Side chains at the interface between a minibinder and FliS

A tryptophan, with its broad double ring, stands out among the helical residues of this site on FliS, a flagellar export chaperone from Actinomycetes. Our binder is a 64-residue minibinder with three helices.

Target sequence: MPADTARARYLADAVATATPARRIVLLYDRLWLDIQRAQVAQDSGDGTARDHLQHAQQIVAELLGSLDVSAWSGAADLASLYSYLLRELIGEVLEPRPGRLAAATKIVSDLRSSWQQAEAQLQGGTPPSGAAVAEGREAVRVG

Starting binder: VNVDEESDEERKLYFKLLYKEVREEFKEPKSPETRELVKLFGPLFVENFKKSGQYDFYIYIKNN

This is the structural model for those sequences.
Amino acid sequence: MPADTARARYLADAVATATPARRIVLLYDRLWLDIQRAQVAQDSGDGTARDHLQHAQQIVAELLGSLDVSAWSGAADLASLYSYLLRELIGEVLEPRPGRLAAATKIVSDLRSSWQQAEAQLQGGTPPSGAAVAEGREAVRVG
Amino acid sequence: VNVDEESDEERKLYFKLLYKEVREEFKEPKSPETRELVKLFGPLFVENFKKSGQYDFYIYIKNN
Repeated sequence: MPADTARARYLADAVATATPARRIVLLYDRLWLDIQRAQVAQDSGDGTARDHLQHAQQIVAELLGSLDVSAWSGAADLASLYSYLLRELIGEVLEPRPGRLAAATKIVSDLRSSWQQAEAQLQGGTPPSGAAVAEGREAVRVG
Repeated sequence: VNVDEESDEERKLYFKLLYKEVREEFKEPKSPETRELVKLFGPLFVENFKKSGQYDFYIYIKNN
């Protein structure tokens, strides 16, 4: 069991050092993968679609539980979208319907892209106009 | 650690740790980085859903 203890510490360190954006994108990556694996399982009839969808449900439930709807602008809207996704994933286990998982995939992809865009803007730092003129000497030079 | 070759137990541990960190960071954003991130995300998310043709769907979700 020493390998399990060392792996657990390594995993904890890796998660703890990830940026906030990186952490949430990692959850979205797995959510997307779960939904894709469920679609493949349904198409091939291999019987594993339920397991994949149940893990996807767990991820969405954790994301929803991670929100305070009053904490920031958009949190309530995101919570509503997570609630919708959760209902759709549960419904798909109970009664598969054509197109439902494809629609869920698109929502997940668009949300993931929005987090990645926010991450990129945060890492790109200063707004172009603000950064360009913040030095003062740049503004004087251009005259 | 190689995520693709980890056991089911290690994968579950990884996600339990990840869920904990996300919950602590986003439930009540305390760090300046997280506060700035969600300030950027909110408008981007709404605008992207409008552009992708999901705006009517977004309005439906909000009202139901």

All structures and binding outcomes here are computed predictions, not measurements.

In the starting model, that tryptophan, target Trp115, meets the binder's first and second helices, while the third lies by target Tyr84 and Ile107. Each variant makes substitutions in the best binder so far, the running best, and is compared with it.

1. Does Phe57Leu give the target a stronger partner than the starting binder? Prediction: Yes, a stronger partner. On the third helix, leucine touches target Tyr84 and Ile107 just as phenylalanine does, so local contacts don't explain the gain. Elsewhere, binder Asp4 and Glu6 gain salt bridges to target arginines, while some other contacts fade. Leu57 is carried forward.

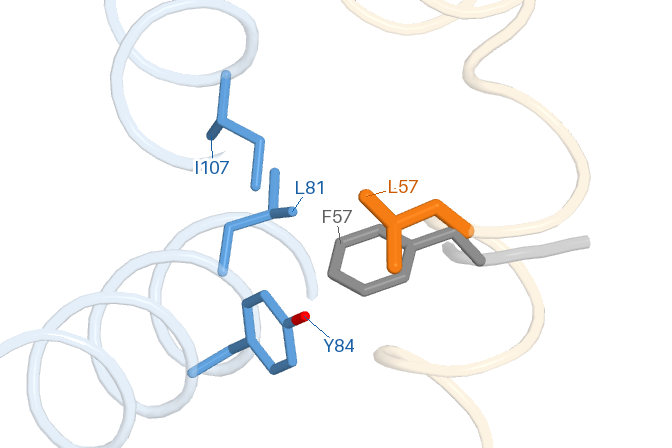
Phe57Leu, with the old side chain in gray, the new one in orange, and target Leu81, Tyr84 and Ile107 in blue. These views use one predicted model apiece and draw its polar contacts as dashes; a bond that most other predictions lack is treated as absent in the text.

2. How does predicted affinity change with Gln54Ala? Prediction: It falls. This third-helix glutamine rests against target Lys106 and hydrogen-bonds to target Asp110. Alanine hardly reaches either, which suggests that the position needs more than a methyl group to span the gap. Gln54 stays.

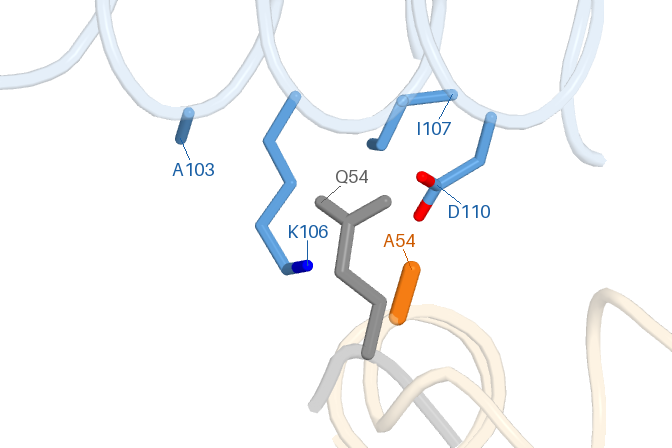
Gln54Ala beside target Ala103, Lys106, Ile107 and Asp110.

3. Can Val22Phe + Glu33Trp be regarded as beneficial for engaging the target? Prediction: No, it is highly detrimental. On the first helix, Phe22 keeps valine's contact with target Leu27 but trades target Arg23 for Ile24, Leu63 and Ser66. On the second, Trp33 extends beyond target Pro20 to Glu119 and Leu122. The bulky rings touch more residues yet may disturb how the helices sit. Neither can be blamed alone, and both are dropped.

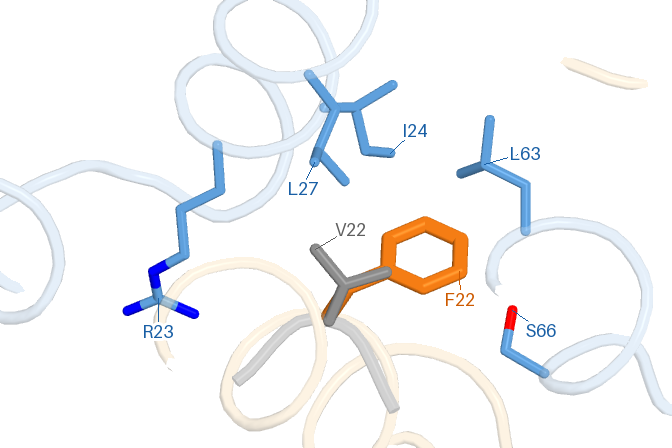
Val22Phe among target Arg23, Ile24, Leu27, Leu63 and Ser66.

4. Does the Glu25Lys variant show enhanced affinity over the running best? Prediction: No, greatly diminished. Glu25, on the first helix, touches target Pro20 and forms a salt bridge with target Arg23. Lysine puts a positive charge beside that same arginine, probably turning attraction into repulsion. Glu25 stays.

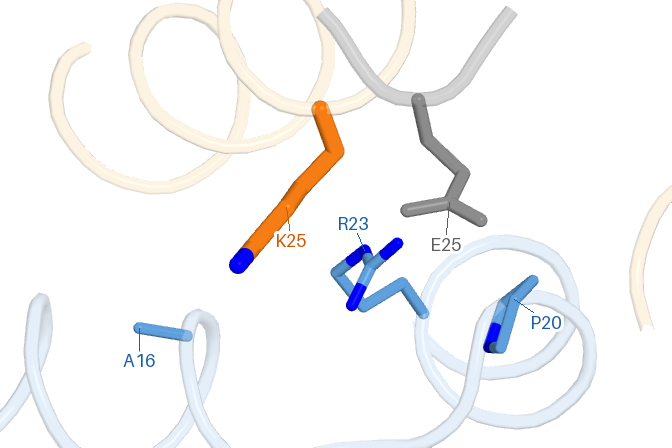
Glu25Lys near target Ala16, Pro20 and Arg23.

5. In what direction, if any, does Val38Pro move binding? Prediction: Sharply downward. Valine on the second helix touches target Trp72 and Trp115, whereas proline reaches only Trp72. Proline also lacks the backbone NH that normally hydrogen-bonds within a helix. Either could matter in this particular sequence, though the contacts don't explain so large a drop. Val38 stays.

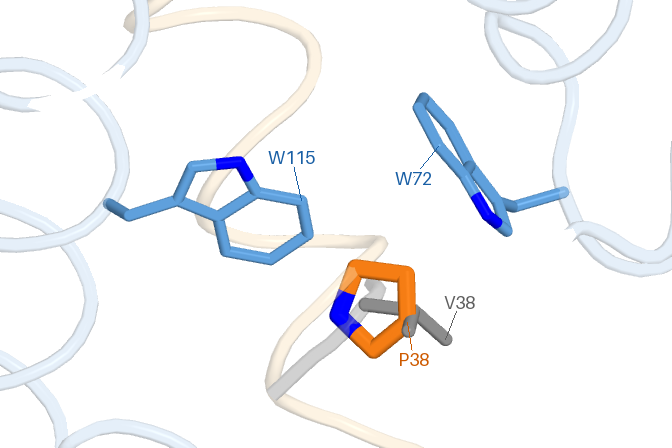
Val38Pro with target Trp72 and Trp115.

6. Is Leu44Glu expected to strengthen or weaken binding? Prediction: It weakens binding considerably. This second-helix leucine lies against target Gln117 and Ala118. Glutamate loses the alanine contact and makes no salt bridge of its own, so the likely cost is a partly buried charge where a hydrocarbon fits better. Leu44 stays.

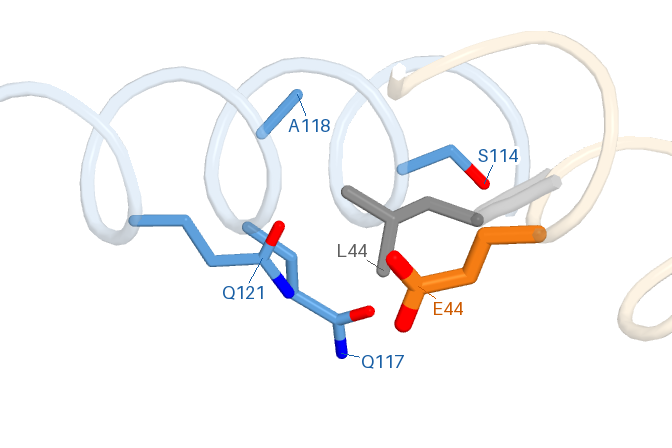
Leu44Glu alongside target Ser114, Gln117, Ala118 and Gln121.

7. Does Phe45Met give the target a stronger partner than the running best? Prediction: Yes, a stronger one. From the second helix, both side chains contact target Leu81 and Leu111. Methionine is still hydrophobic but more flexible, which may let the surrounding interface settle differently. Elsewhere, binder Phe26 gains contact with target Pro20 and a backbone hydrogen bond to target Trp72, while binder Glu25 loses its salt bridge. Met45 is carried forward.

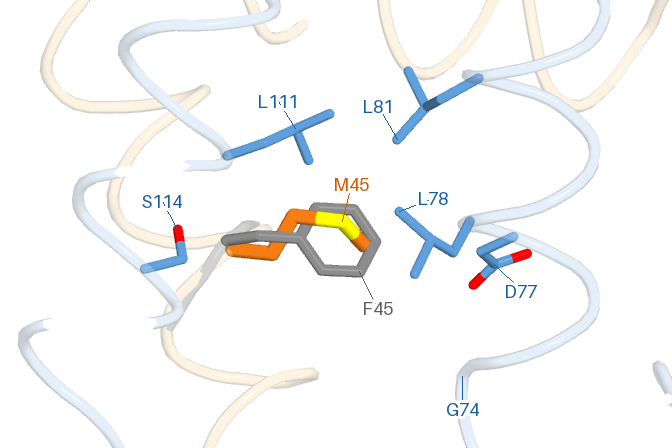
Phe45Met among target Gly74, Asp77, Leu78, Leu81, Leu111 and Ser114.

8. What happens to predicted affinity with Tyr19Leu? Prediction: It falls. The first-helix tyrosine spans target Leu27, Ile59 and Glu62. Leucine no longer reaches Ile59, and binder Asp4 also loses its salt bridges. The longer aromatic side chain seems better suited to this partly oily, partly polar patch. Tyr19 stays.

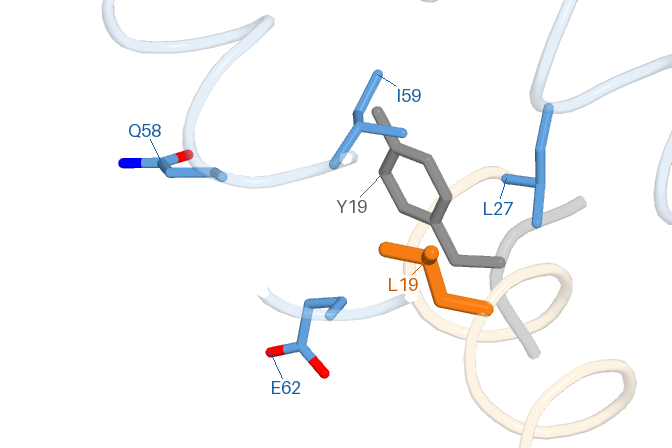
Tyr19Leu beside target Leu27, Gln58, Ile59 and Glu62.

9. Is Arg23Tyr + Gln54Leu beneficial for engaging the target? Prediction: No, it is inconsequential. Replacing the binder's first-helix Arg23 with tyrosine removes a salt bridge to target Glu62 but preserves contact with target Ser66. Leu54 still reaches target Lys106 and adds Ile107. A loss and a gain may cancel, or both may be minor. Neither substitution is kept.

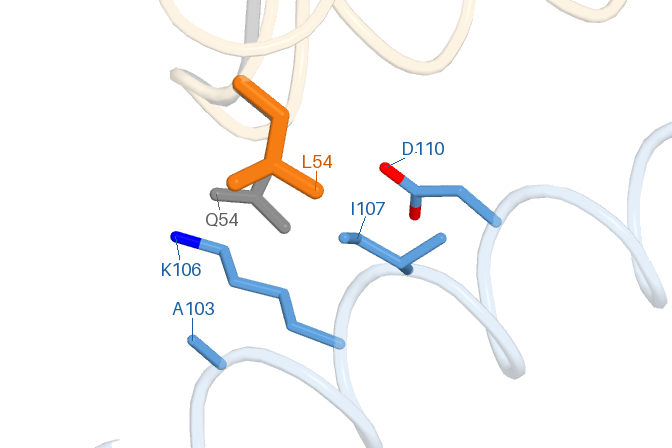
Gln54Leu with target Ala103, Lys106, Ile107 and Asp110.

10. Does the Phe26Asp variant show enhanced affinity over the running best? Prediction: No, severely diminished. Near the end of the first helix, Phe26 nestles against target Pro20, Ile24 and Trp115. A short, charged aspartate is presumably a poor match for this hydrophobic cluster. The variant cannot be placed reliably on the target, so its new contacts are unknown. Phe26 stays.

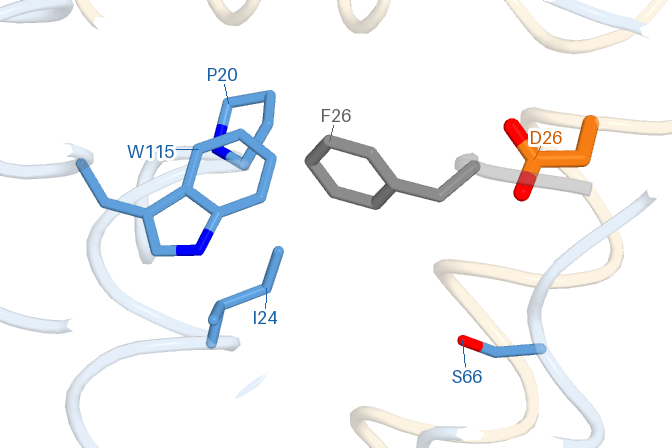
Phe26Asp, laid onto the earlier design's pose, with target Pro20, Ile24, Ser66 and Trp115.

11. Which way, if at all, does Arg11Ile + Leu57Phe move binding? Prediction: It stays about level. On the first helix, isoleucine removes a positive charge near target Arg30 but finds no lasting contact. Phe57 touches target Tyr84 as well as Ile107, leucine's partner in the running best. Since leucine is favored in variant 1, charge relief might be offsetting the return of phenylalanine, though the pair cannot establish that. Neither is kept.

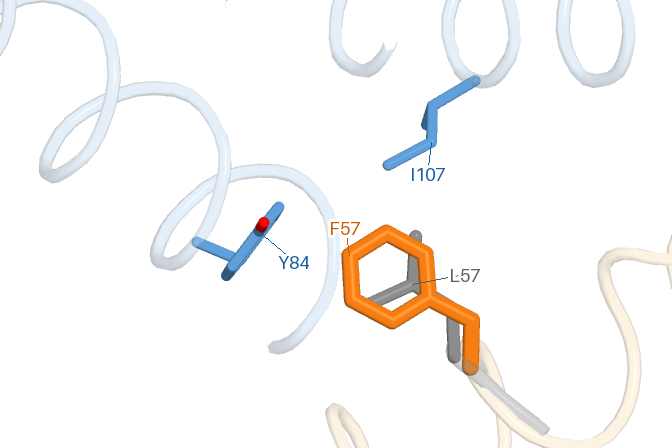
Leu57Phe next to target Tyr84 and Ile107.

12. Is Asn48Arg + Gln54Leu expected to strengthen or weaken binding? Prediction: Neither; binding stays about the same. Asn48, on the second helix, hydrogen-bonds to target Ser114 and Gln117. The longer arginine keeps the Gln117 bond and leans on target Asp110 and Ser113, while Leu54 again adds target Ile107 to its Lys106 contact. The exchange brings no evident advantage, and the running best is unchanged.

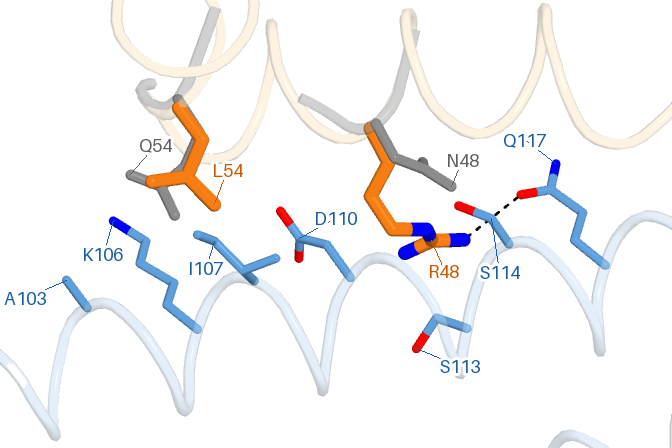
Asn48Arg + Gln54Leu with target Ala103, Lys106, Ile107, Asp110, Ser113, Ser114 and Gln117.

13. Does Glu21Arg + Val38Pro give the target a stronger partner? Prediction: No, a roughly equivalent one. On the first helix, Arg21 keeps glutamate's contacts with target Val15 and Arg23, despite bringing like charges together. Pro38 again loses target Trp115, yet the large penalty of variant 5 is absent. The binder now has both Met45 and Arg21, so context may matter, but the contacts offer no clear explanation. Neither substitution is kept.

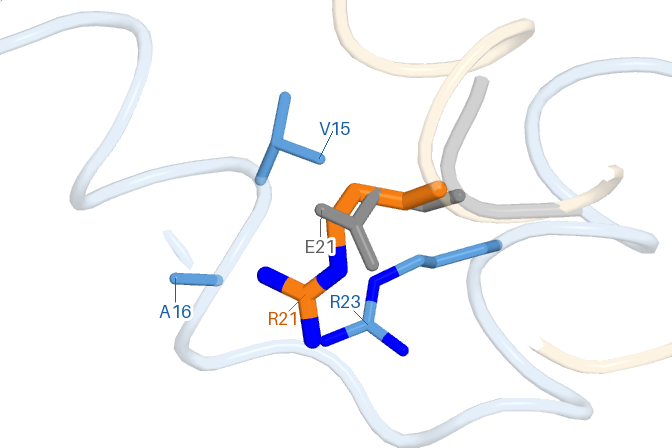
Glu21Arg near target Val15, Ala16 and Arg23.

14. How does predicted affinity respond to Glu36Leu? Prediction: It holds steady. Glutamate and leucine both touch target Leu122 from the second helix. Leucine finds no additional partner, which may be why its greater hydrophobicity earns nothing. Glu36 stays.

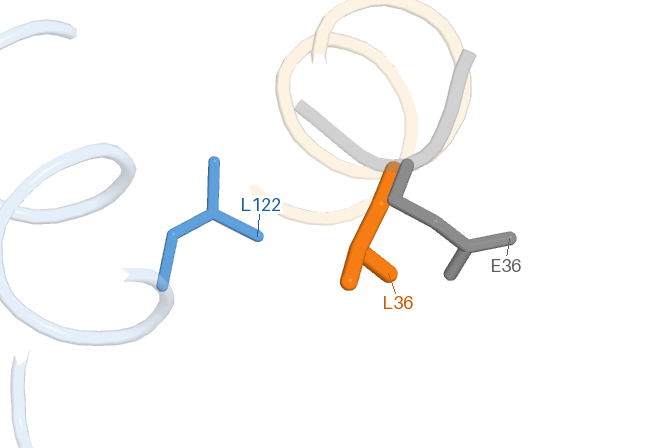
Glu36Leu beside target Leu122.

15. Can Val22Ile + Phe49Leu be considered beneficial for engaging the target? Prediction: No, it makes little difference. Ile22 retains valine's contacts with target Arg23, Ile24 and Leu27. On the second helix, Phe49 covers target Leu81, Ile107, Asp110 and Leu111, of which leucine keeps only Asp110. New contacts nearby, including binder Leu57 with target Tyr84, may compensate. Neither substitution is kept.

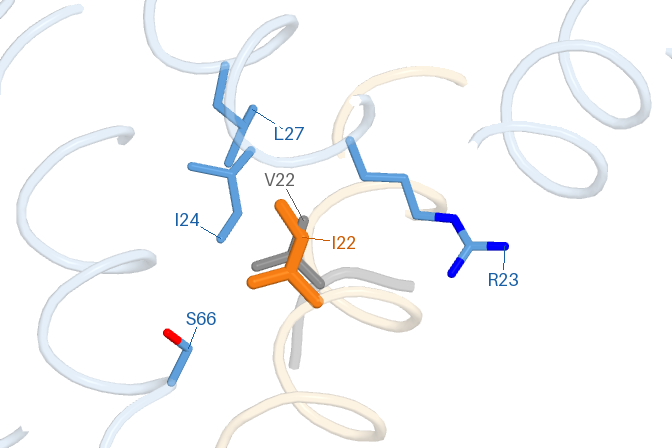
Val22Ile among target Arg23, Ile24, Leu27 and Ser66.

16. Does the Leu18Val variant show enhanced affinity over the running best? Prediction: No, comparable. The shorter valine on the first helix loses target Leu26 but still meets target Val15, Arg23 and Leu27. That remaining packing appears sufficient. Leu18 stays.

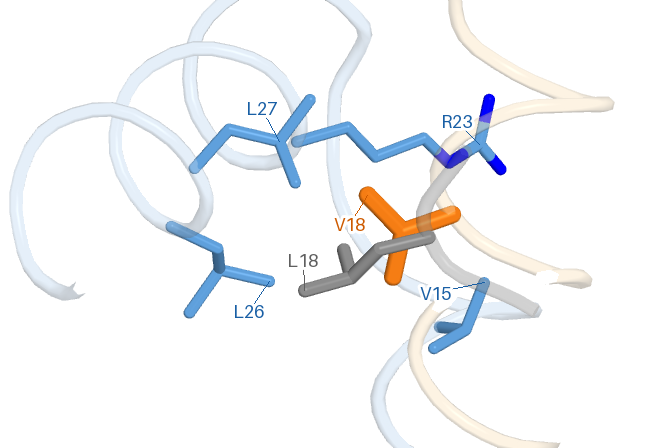
Leu18Val with target Val15, Arg23, Leu26 and Leu27.

17. In what direction, if any, does Glu6Leu + Phe15Gln move binding? Prediction: Upward. In the binder's opening loop, Leu6 gives up a salt bridge to target Arg7 and only grazes target Arg7 and Leu11. On the first helix, Gln15 exchanges phenylalanine's packing against target Leu27, Arg30 and His55 for a hydrogen bond to His55. An amide may suit this fairly polar spot, but neither substitution can take the credit alone. Both are carried forward.

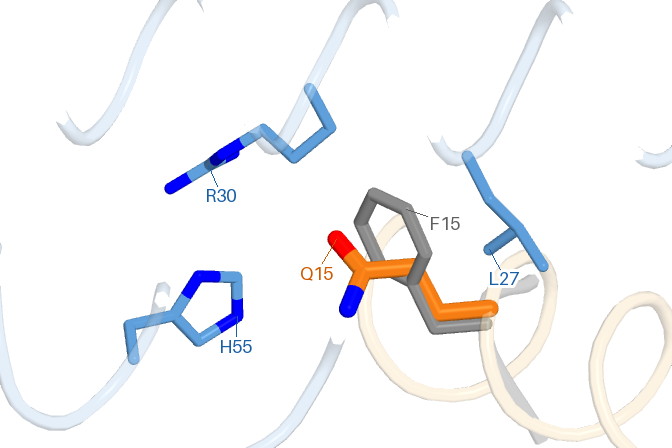
Phe15Gln beside target Leu27, Arg30 and His55.

The best design overall is variant 17, which carries Glu6Leu + Phe15Gln + Phe45Met + Phe57Leu and is predicted to bind far better than the starting binder.

Final binder: VNVDELSDEERKLYQKLLYKEVREEFKEPKSPETRELVKLFGPLMVENFKKSGQYDLYIYIKNN

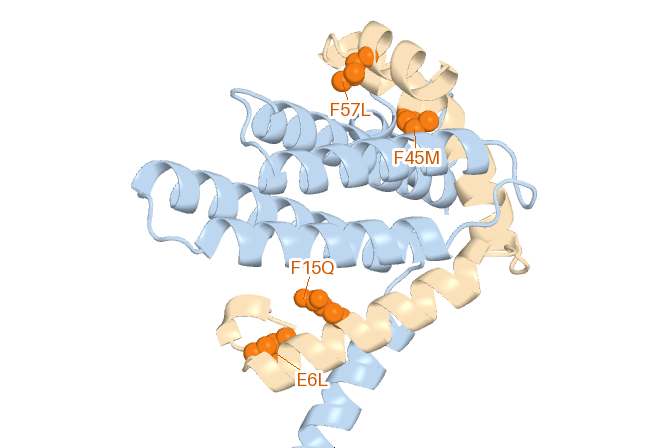
The whole final complex, with the target in pale blue, the binder in pale orange and side chains that differ from the start as orange spheres.

So what does FliS want from a binder? The predictions favor a hydrophobic center, with binder Phe26 against target Pro20, Ile24 and Trp115, binder Leu44 against target Ala118, and binder Tyr19 reaching target Ile59. Binder Leu37, Val38 and Phe41 also surround Trp115, although positions 37 and 41 are untested. Larger is not automatically better: as single substitutions, methionine at binder position 45 and leucine at 57 both outrank phenylalanine.

Around that center, the predictions favor glutamate over lysine at binder position 25, near target Arg23, and a side chain at 54 long enough to reach target Lys106. They also favor glutamine at 15, facing target His55, at least when paired with leucine at 6. Binder positions 18 and 36 are more forgiving, accepting valine and leucine respectively.

The predictions argue against acidic side chains at binder positions 26 and 44, a positive charge at 25, alanine at 54, and bulky rings at 22 and 33 together. Proline at 38 is costly in one setting and tolerated in another, which leaves valine the safer choice.